A serine near the end of a surface helix sat at the centre of this site on cytokinin riboside 5'-monophosphate phosphoribohydrolase from Bacilli. Two helices of a 92-residue minibinder met around it. Every structure and outcome described here is a model's prediction, unverified by experiment.

Target sequence: MKRIAVYCGASTGDSEVYINATKKLASWLVEHDLQLIYGGGGVGLMGILSDQVLSEGGKVHGVTTKQLVARGAESPRLKELSDLTVTDNMSARKAEMMNISNGCIALPGGIGTLEEITQAFSWARLGDNPNPCVFYNVNGYYDPLAEMFDKMTSEGFLTPEDRKKVLFSDSLDEIYKFMSTYVPPRVREYK

Starting binder: DKEREAALFKIFKIFLQEKKNTGKKLLEFKNKVGLSKEQYEIFQKHYRDAYKAFKAAGGKLSDEEIKKYVAALAKELADEGVSAADLEKFLN

This is the structural model for those sequences.
Amino acid sequence: MKRIAVYCGASTGDSEVYINATKKLASWLVEHDLQLIYGGGGVGLMGILSDQVLSEGGKVHGVTTKQLVARGAESPRLKELSDLTVTDNMSARKAEMMNISNGCIALPGGIGTLEEITQAFSWARLGDNPNPCVFYNVNGYYDPLAEMFDKMTSEGFLTPEDRKKVLFSDSLDEIYKFMSTYVPPRVREYK
Amino acid sequence: DKEREAALFKIFKIFLQEKKNTGKKLLEFKNKVGLSKEQYEIFQKHYRDAYKAFKAAGGKLSDEEIKKYVAALAKELADEGVSAADLEKFLN
Repeated sequence: MKRIAVYCGASTGDSEVYINATKKLASWLVEHDLQLIYGGGGVGLMGILSDQVLSEGGKVHGVTTKQLVARGAESPRLKELSDLTVTDNMSARKAEMMNISNGCIALPGGIGTLEEITQAFSWARLGDNPNPCVFYNVNGYYDPLAEMFDKMTSEGFLTPEDRKKVLFSDSLDEIYKFMSTYVPPRVREYK
Repeated sequence: DKEREAALFKIFKIFLQEKKNTGKKLLEFKNKVGLSKEQYEIFQKHYRDAYKAFKAAGGKLSDEEIKKYVAALAKELADEGVSAADLEKFLN
């Protein structure tokens, strides 16, 4: 496990706890010699995450689109990164982030964050993503979603086996153990 | 080699003590010195190791400890063609 995609919001939220957890996640990446793969944004939790990783000597790989680059220097730091991928569109950006990473973590965020992490999990169930998916459940932010995943399981829309392949946790030690010991779902030939 | 070590020691002291926009300032350092991707990755590895030790020690690292990381780094950067003059571009 060498490269972690982190999905997060373009805002910081309404509490300092999200900023502090973002800095803790950045330090955790550096402590475990993990490279950050992120969407390239310079604002909100994205900006805090990338700056903290760089400040600790960690490696950062940004993935952006031609459209975001063409709108000007929204993040001049992004153009100066030694590891930058520019894709044709947002769909290609999501695919690239997943393909170059060994796992993904969602920090608190909005609809875009949810779309990114749930797409990664959906592809894991189909055998197209061999990598672990984790929600970093800071301040209980993802508790309602975890309840929904449990409801999907109890109502027969998500198997118990597949439910075990995604983690909701506020413990970085638990997250590391889950991701480093992850075994992808078995591909079934007669589903 | 001593000139490279002296420059790198000052650079490490600056960044280990820096509290604001350190990631941005590290990228400015890379660009101002003109480090290639490979040269900067060598710097990052040694700086990261020093930073881990600095953090583990409660935000302190002695000059002697910093010099150990810097000596190893100075040798590797010299092998990659980075001069003391290159490094001093940042310190001006």

That serine was the target's Ser55. Binder helix 2 lay against it and reached target Asp51, Leu54, Arg77, Glu80 and Leu81. Binder helix 3 crossed the target's Gly57–Gly58 loop, with salt bridges on either side.

## Step 1: Asn21

Variant N21G, set against the target, showed essentially no change in predicted affinity. The binder's Asn21, in the loop before helix 2, only grazed target Asp51, and glycine made no lasting contact, so there was apparently little to lose. The starting design remained the current lead.

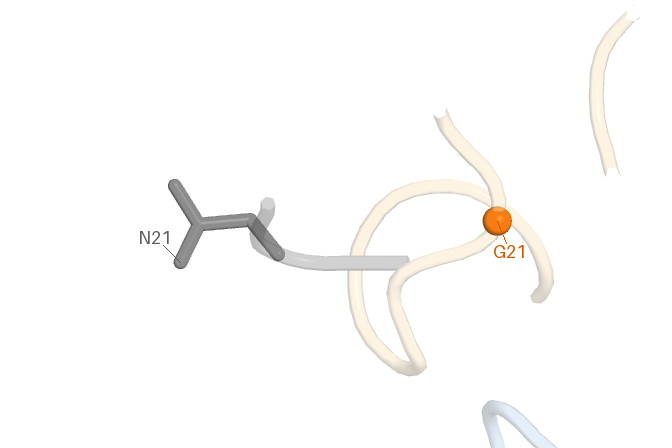
N21G, with the old side chain in gray and the new residue in orange; target residues, blue in close-ups, are too distant to appear here. Dashes in these pictures mark polar contacts in a single prediction; the discussion ignores those that don't recur across predictions.

## Step 2: Tyr47

The Y47T variant was compared with the current lead, and its predicted binding was far worse. On binder helix 3, Tyr47 had hydrogen-bonded to the backbone of target Ser55 and rested against Glu56 and Gly57. Threonine also carries a hydroxyl but is probably too short to do either job. The variant could not be placed reliably and was dropped.

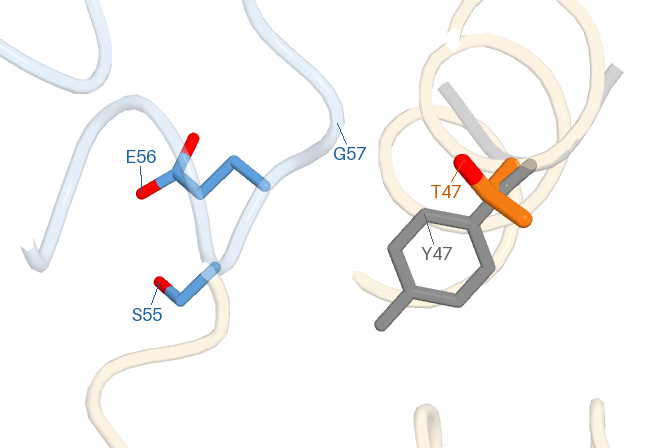
Y47T overlaid on the earlier pose, beside target Ser55, Glu56 and Gly57.

## Step 3: Lys52

Predicted affinity for K52N was severely compromised. Lys52, further along binder helix 3, had lain against target Val30 and Glu31, hydrogen-bonded to the Val30 backbone and formed a salt bridge with Asp33. Asparagine lacks both the reach and the charge, which may explain why no convincing complex emerged. Lysine stayed.

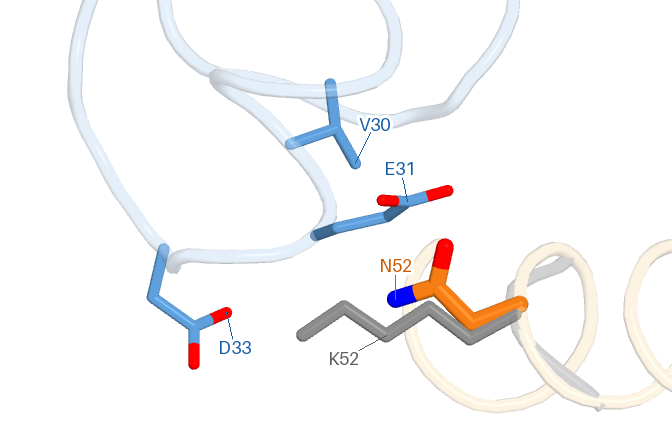
K52N overlaid on the earlier pose, with target Val30, Glu31 and Asp33.

## Step 4: Glu41

Here E41Y sharply lowered modelled binding. Glu41 on binder helix 3 had paired with target Lys59 while sitting near the like charge of Asp83. Tyrosine would remove that repulsion, but the lost salt bridge or the added bulk presumably mattered more. The binder's position became uncertain, and the substitution was discarded.

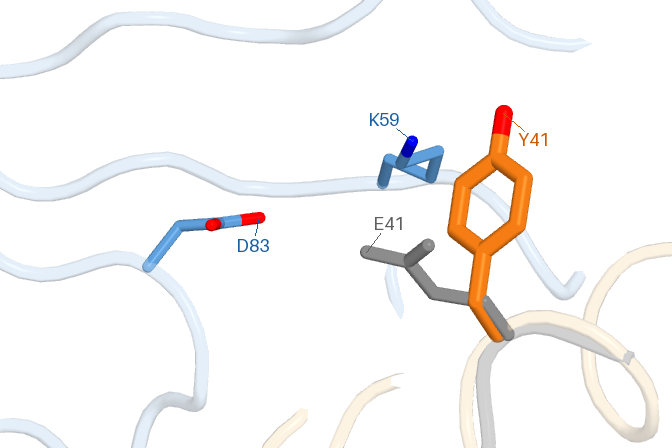
E41Y overlaid on the earlier pose, near target Lys59 and Asp83.

## Step 5: Leu26, Leu27 and Lys52

After L26F/L27A/K52L, the binder showed a large predicted loss in affinity. On binder helix 2, Leu26 had touched target Ser55, and Leu27 had nestled among target Leu54, Arg77 and Leu81. Alanine would shrink that greasy contact, phenylalanine might crowd the serine, and leucine at 52 cannot pair with target Asp33. With no dependable pose, the causes could not be separated, and none of the three was kept.

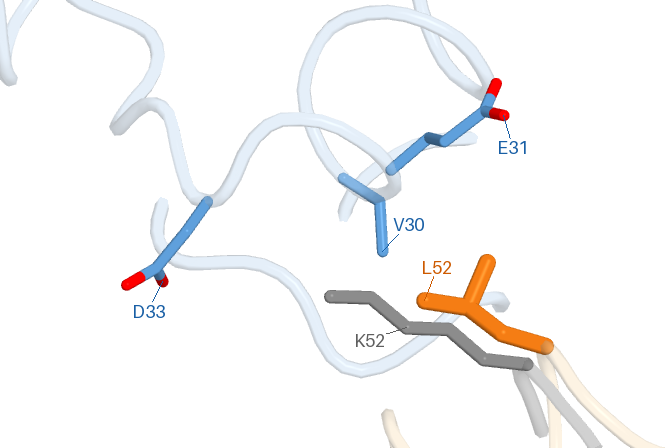
K52L with target Val30, Glu31 and Asp33.

## Step 6: Arg4, Thr22 and Leu26

The R4P/T22A/L26I mutant looked like an improvement in the model and became the current lead. Position 4, in binder helix 1, had no stable target contact before or after. Ala22 and Ile26 leaned on target Ser55 as their predecessors had, while the binder's Lys30 and Tyr40 gained contacts with target Ser82. Reshaping the surface around Ser55 may have let the helices settle differently, though no single substitution can take the credit.

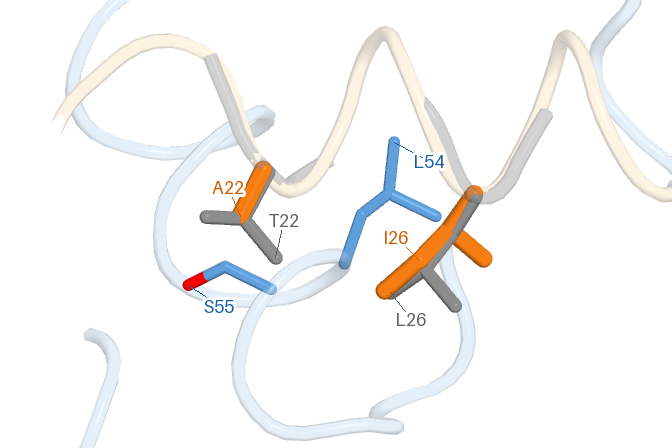
T22A and L26I beside target Leu54 and Ser55.

## Step 7: Gly23, Asn31 and Tyr40

Variant G23N/N31H/Y40T came back with a steep loss in computed affinity. The binder's Gly23 had made a backbone hydrogen bond to target Asp51, while its Asn31 and Tyr40 had touched target Glu80 and Ser82, respectively. A side chain at 23 might obstruct such a close approach, but the other substitutions could also be responsible. The variant had no clear placement and was set aside.

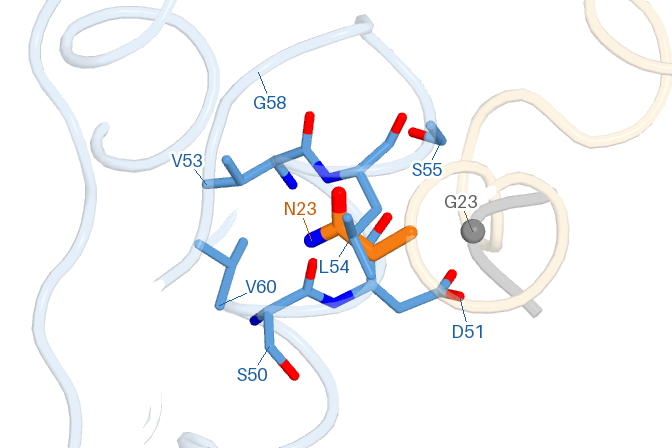
G23N overlaid on the earlier pose, among target residues including Asp51, Leu54 and Ser55.

## Step 8: Lys24, Gln44 and Tyr51

Against the current lead, K24L/Q44A/Y51R was predicted to bind far worse. The binder's Lys24 had bonded through its backbone to target Asp51 and lain against Arg77. On helix 3, Gln44 had hydrogen-bonded to the backbone of target Gly58, and binder Tyr51 had covered target Glu56. Losing the amide, the ring or the lysine could each have hurt. No trustworthy structure was available to decide, and the lead stood.

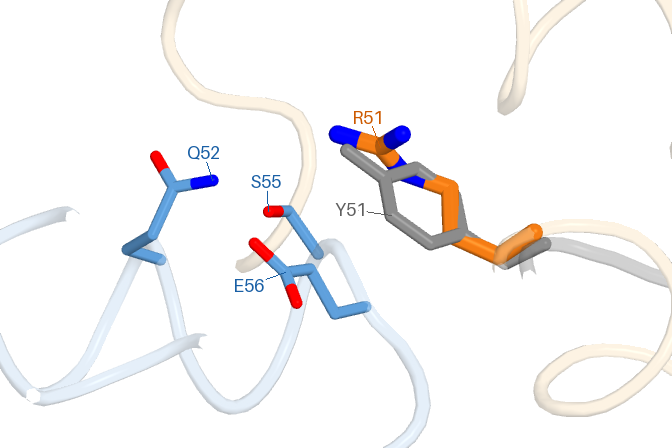
Y51R with target Gln52, Ser55 and Glu56.

## Step 9: Lys37

Expected affinity for K37H was badly compromised. Lys37 on binder helix 3 had formed a salt bridge with target Asp83, whereas histidine only brushed Ser82 and Asp83. Histidine is shorter and mostly uncharged at neutral pH, suggesting that this position needs a positive charge with reach. Lysine was retained.

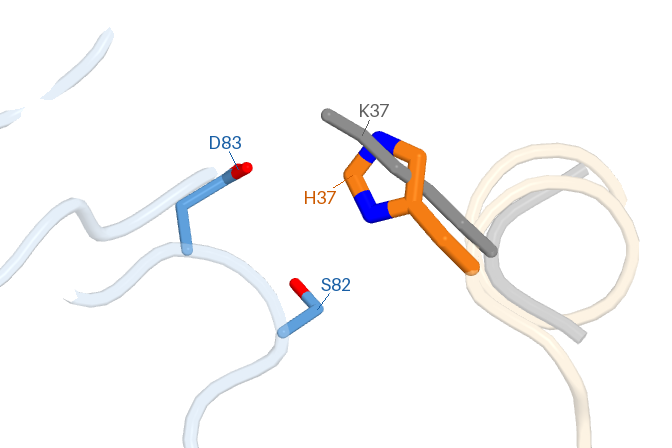
K37H next to target Ser82 and Asp83.

## Step 10: Gln44

Here Q44E greatly lowered predicted binding and was not kept. The binder traded its hydrogen bond to the backbone of target Gly58 for a salt bridge with target Lys59, and its Tyr47 lost contact with target Glu56. Glutamate cannot donate a hydrogen bond as glutamine can, and the new charge pair was apparently poor compensation.

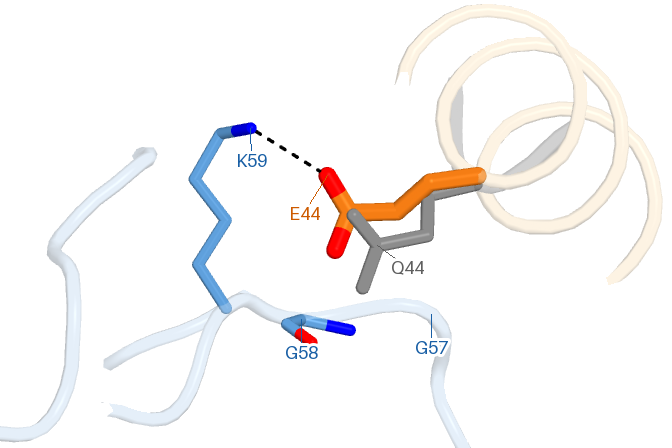
Q44E with target Gly57, Gly58 and Lys59.

## Step 11: Asn21 again

After N21G, the binder showed a predicted gain in affinity over the current lead, and replaced it. Asparagine and glycine both merely skimmed target Asp51, so the contacts do not explain the gain. The same substitution had been neutral in step 1. Perhaps glycine's backbone freedom became useful only alongside the step 6 substitutions, one of which was next door.

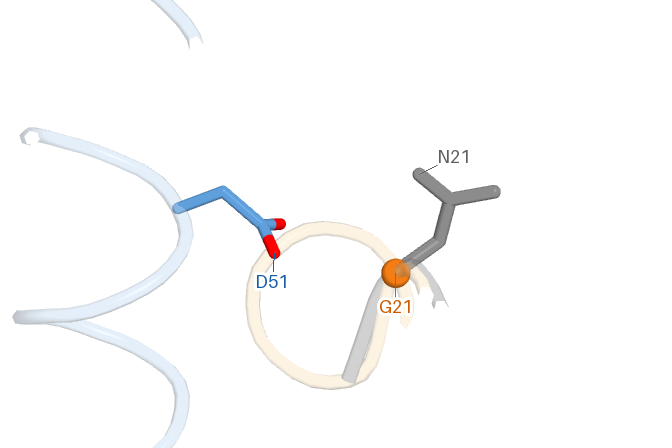
N21G near target Asp51.

## Step 12: Asn31

The N31S mutant looked like an advance in predicted binding and was carried forward. Serine on binder helix 2 kept asparagine's contact with target Glu80, and the binder's Glu28 newly met target Arg77. The smaller side chain may have let this part of the helix sit more snugly.

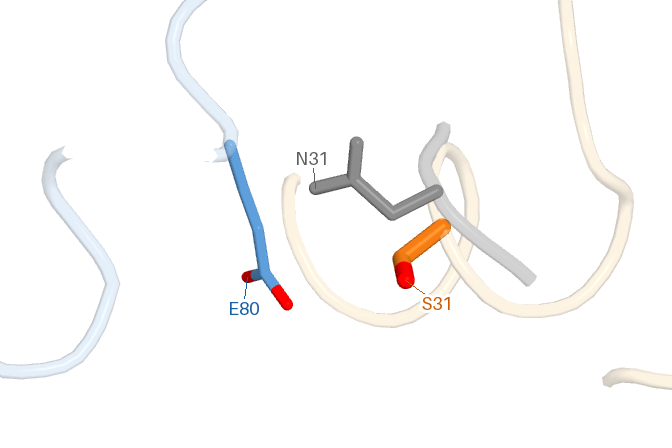
N31S beside target Glu80.

## Step 13: Arg48

Variant R48N, modelled with the target, suffered a large loss in expected affinity. Arg48 on binder helix 3 had stretched across target Val30 and Gly57 and hydrogen-bonded to the Gly57 backbone. Asparagine can donate hydrogen bonds too, but probably could not span the gap. The model found no reliable arrangement, and arginine stayed.

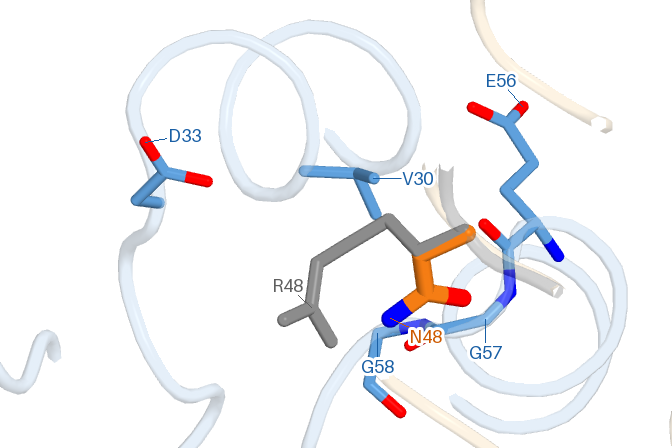
R48N overlaid on the earlier pose, with target residues including Val30, Asp33 and Gly57.

## Step 14: Ala22, Arg48 and Lys52

The A22S/R48L/K52W variant was weighed against the current lead, and its computed binding was much worse. It altered the binder's contact with target Ser55 and removed the groups that bonded to target Gly57 and Asp33. The resulting complex was uncertain, and the lead was unchanged. Steps 3 and 13 make the two lost basic residues plausible culprits, without clearing Ser22.

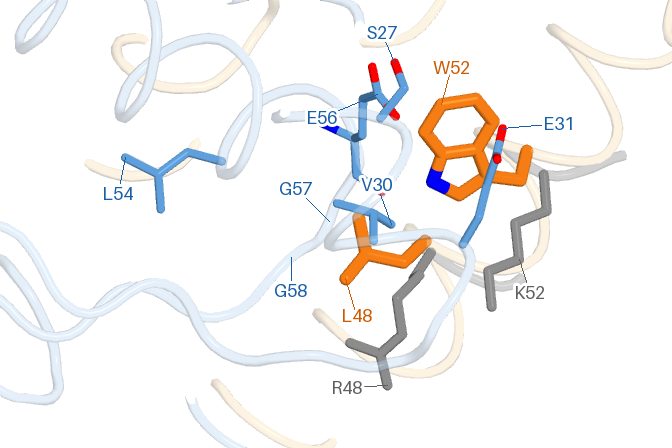
R48L and K52W overlaid on the earlier pose, near target Val30, Glu31 and Gly57.

## Step 15: Gly21, Ile26 and Tyr40

Modelled affinity for G21Q/I26Y/Y40Q was heavily compromised. The binder's Gly21 had lightly touched target Asp51 and Ser55, its Ile26 had rested on Ser55, and its Tyr40 on target Ser82. As in step 5, a ring at 26 may have been too bulky, but neither variant tested that alone. This one lacked a credible pose and went no further.

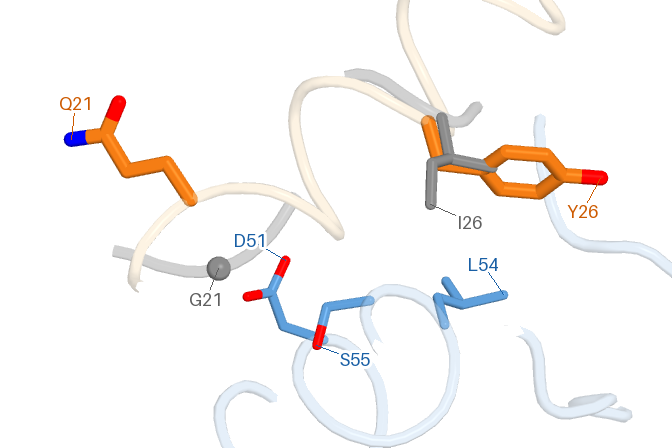
G21Q and I26Y with target Asp51, Leu54 and Ser55.

## Step 16: Lys24, Tyr40 and Asp49

Here K24R/Y40F/D49N raised predicted binding, giving a new lead. The binder's Arg24 kept the backbone bond to target Asp51 and lay against target Arg77 despite their like charges, something flat guanidinium groups can tolerate. Binder Phe40 only grazed target Ser82, and position 49 had no steady contact either way. Elsewhere, binder Glu41 gained packing against target Lys59, while binder Glu28 lost a salt bridge to Arg77. These mixed changes single out no cause.

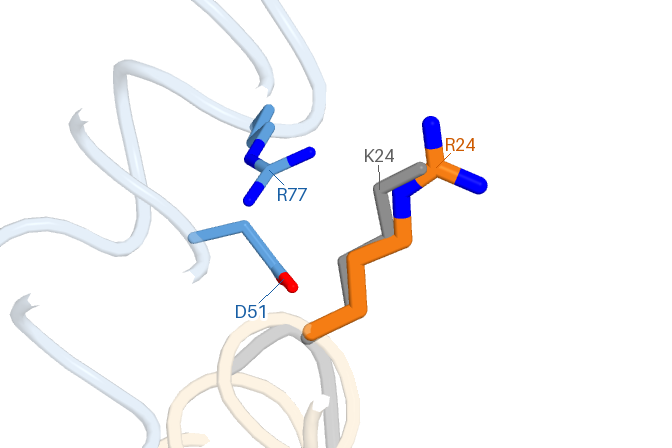
K24R with target Asp51 and Arg77.

## Step 17: Asp79

After D79A, the binder showed rough parity in predicted affinity with the current lead, which stayed in place. Neither residue at this position in binder helix 4 made a lasting target contact. The salt bridge from binder Glu28 to target Arg77 returned, suggesting that this pair counted for little.

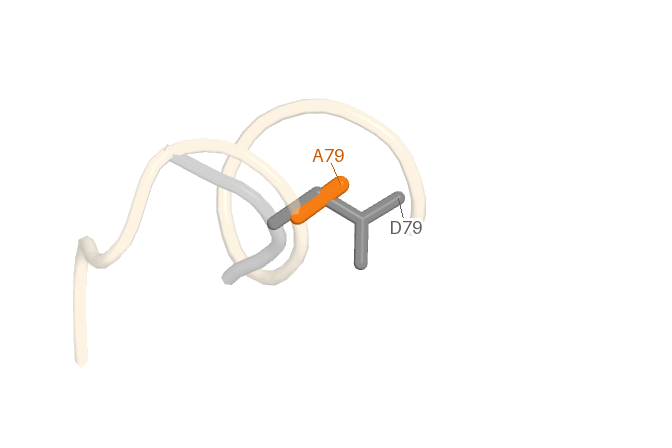
D79A, with no target residue near enough to be drawn.

## The resulting design

The best design came from step 16 and carried R4P/N21G/T22A/K24R/L26I/N31S/Y40F/D49N. It was predicted to bind far better than the starting binder, with a confidently modelled interface.

Final binder: DKEPEAALFKIFKIFLQEKKGAGRKILEFKSKVGLSKEQFEIFQKHYRNAYKAFKAAGGKLSDEEIKKYVAALAKELADEGVSAADLEKFLN

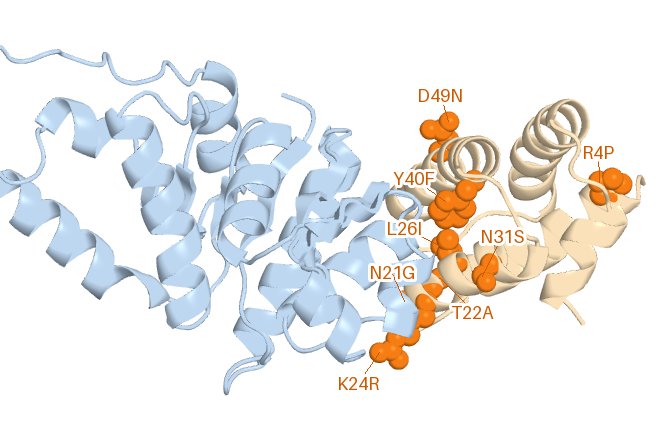
The final complex, with the target in pale blue, the binder in pale orange and side chains that differ from the start as orange spheres.

## What this target wants

On binder helix 3, the predictions favored keeping long side chains with specific partners. Lys37, Glu41 and Lys52 supplied opposite charges to target Asp83, Lys59 and Asp33. The binder's Gln44, Tyr47 and Arg48 hydrogen-bonded to the target backbone at Gly58, Ser55 and Gly57. A single substitution at each of these six positions caused a large predicted loss. Binder Tyr51 covered target Glu56, and binder Lys55 reached target Ser27 and Glu31, though neither was tested alone.

Around binder helix 2 there was more room for adjustment. The predictions favored glycine at 21, in the later background, and a small serine at 31. Ala22, Ile26 and Arg24, like Phe40 on helix 3, arrived in groups, so their individual value is uncertain. The best design also kept Gly23 close to target Asp51 and a hydrophobic Leu27 against target Leu54 and Leu81.

The predictions argued against shortening the polar anchors of helix 3, removing their charges, or trading the hydrogen bond at 44 for a salt bridge. More tentatively, they disfavored added bulk at binder positions 23 and 26, where helix 2 passes over target Asp51 and Ser55.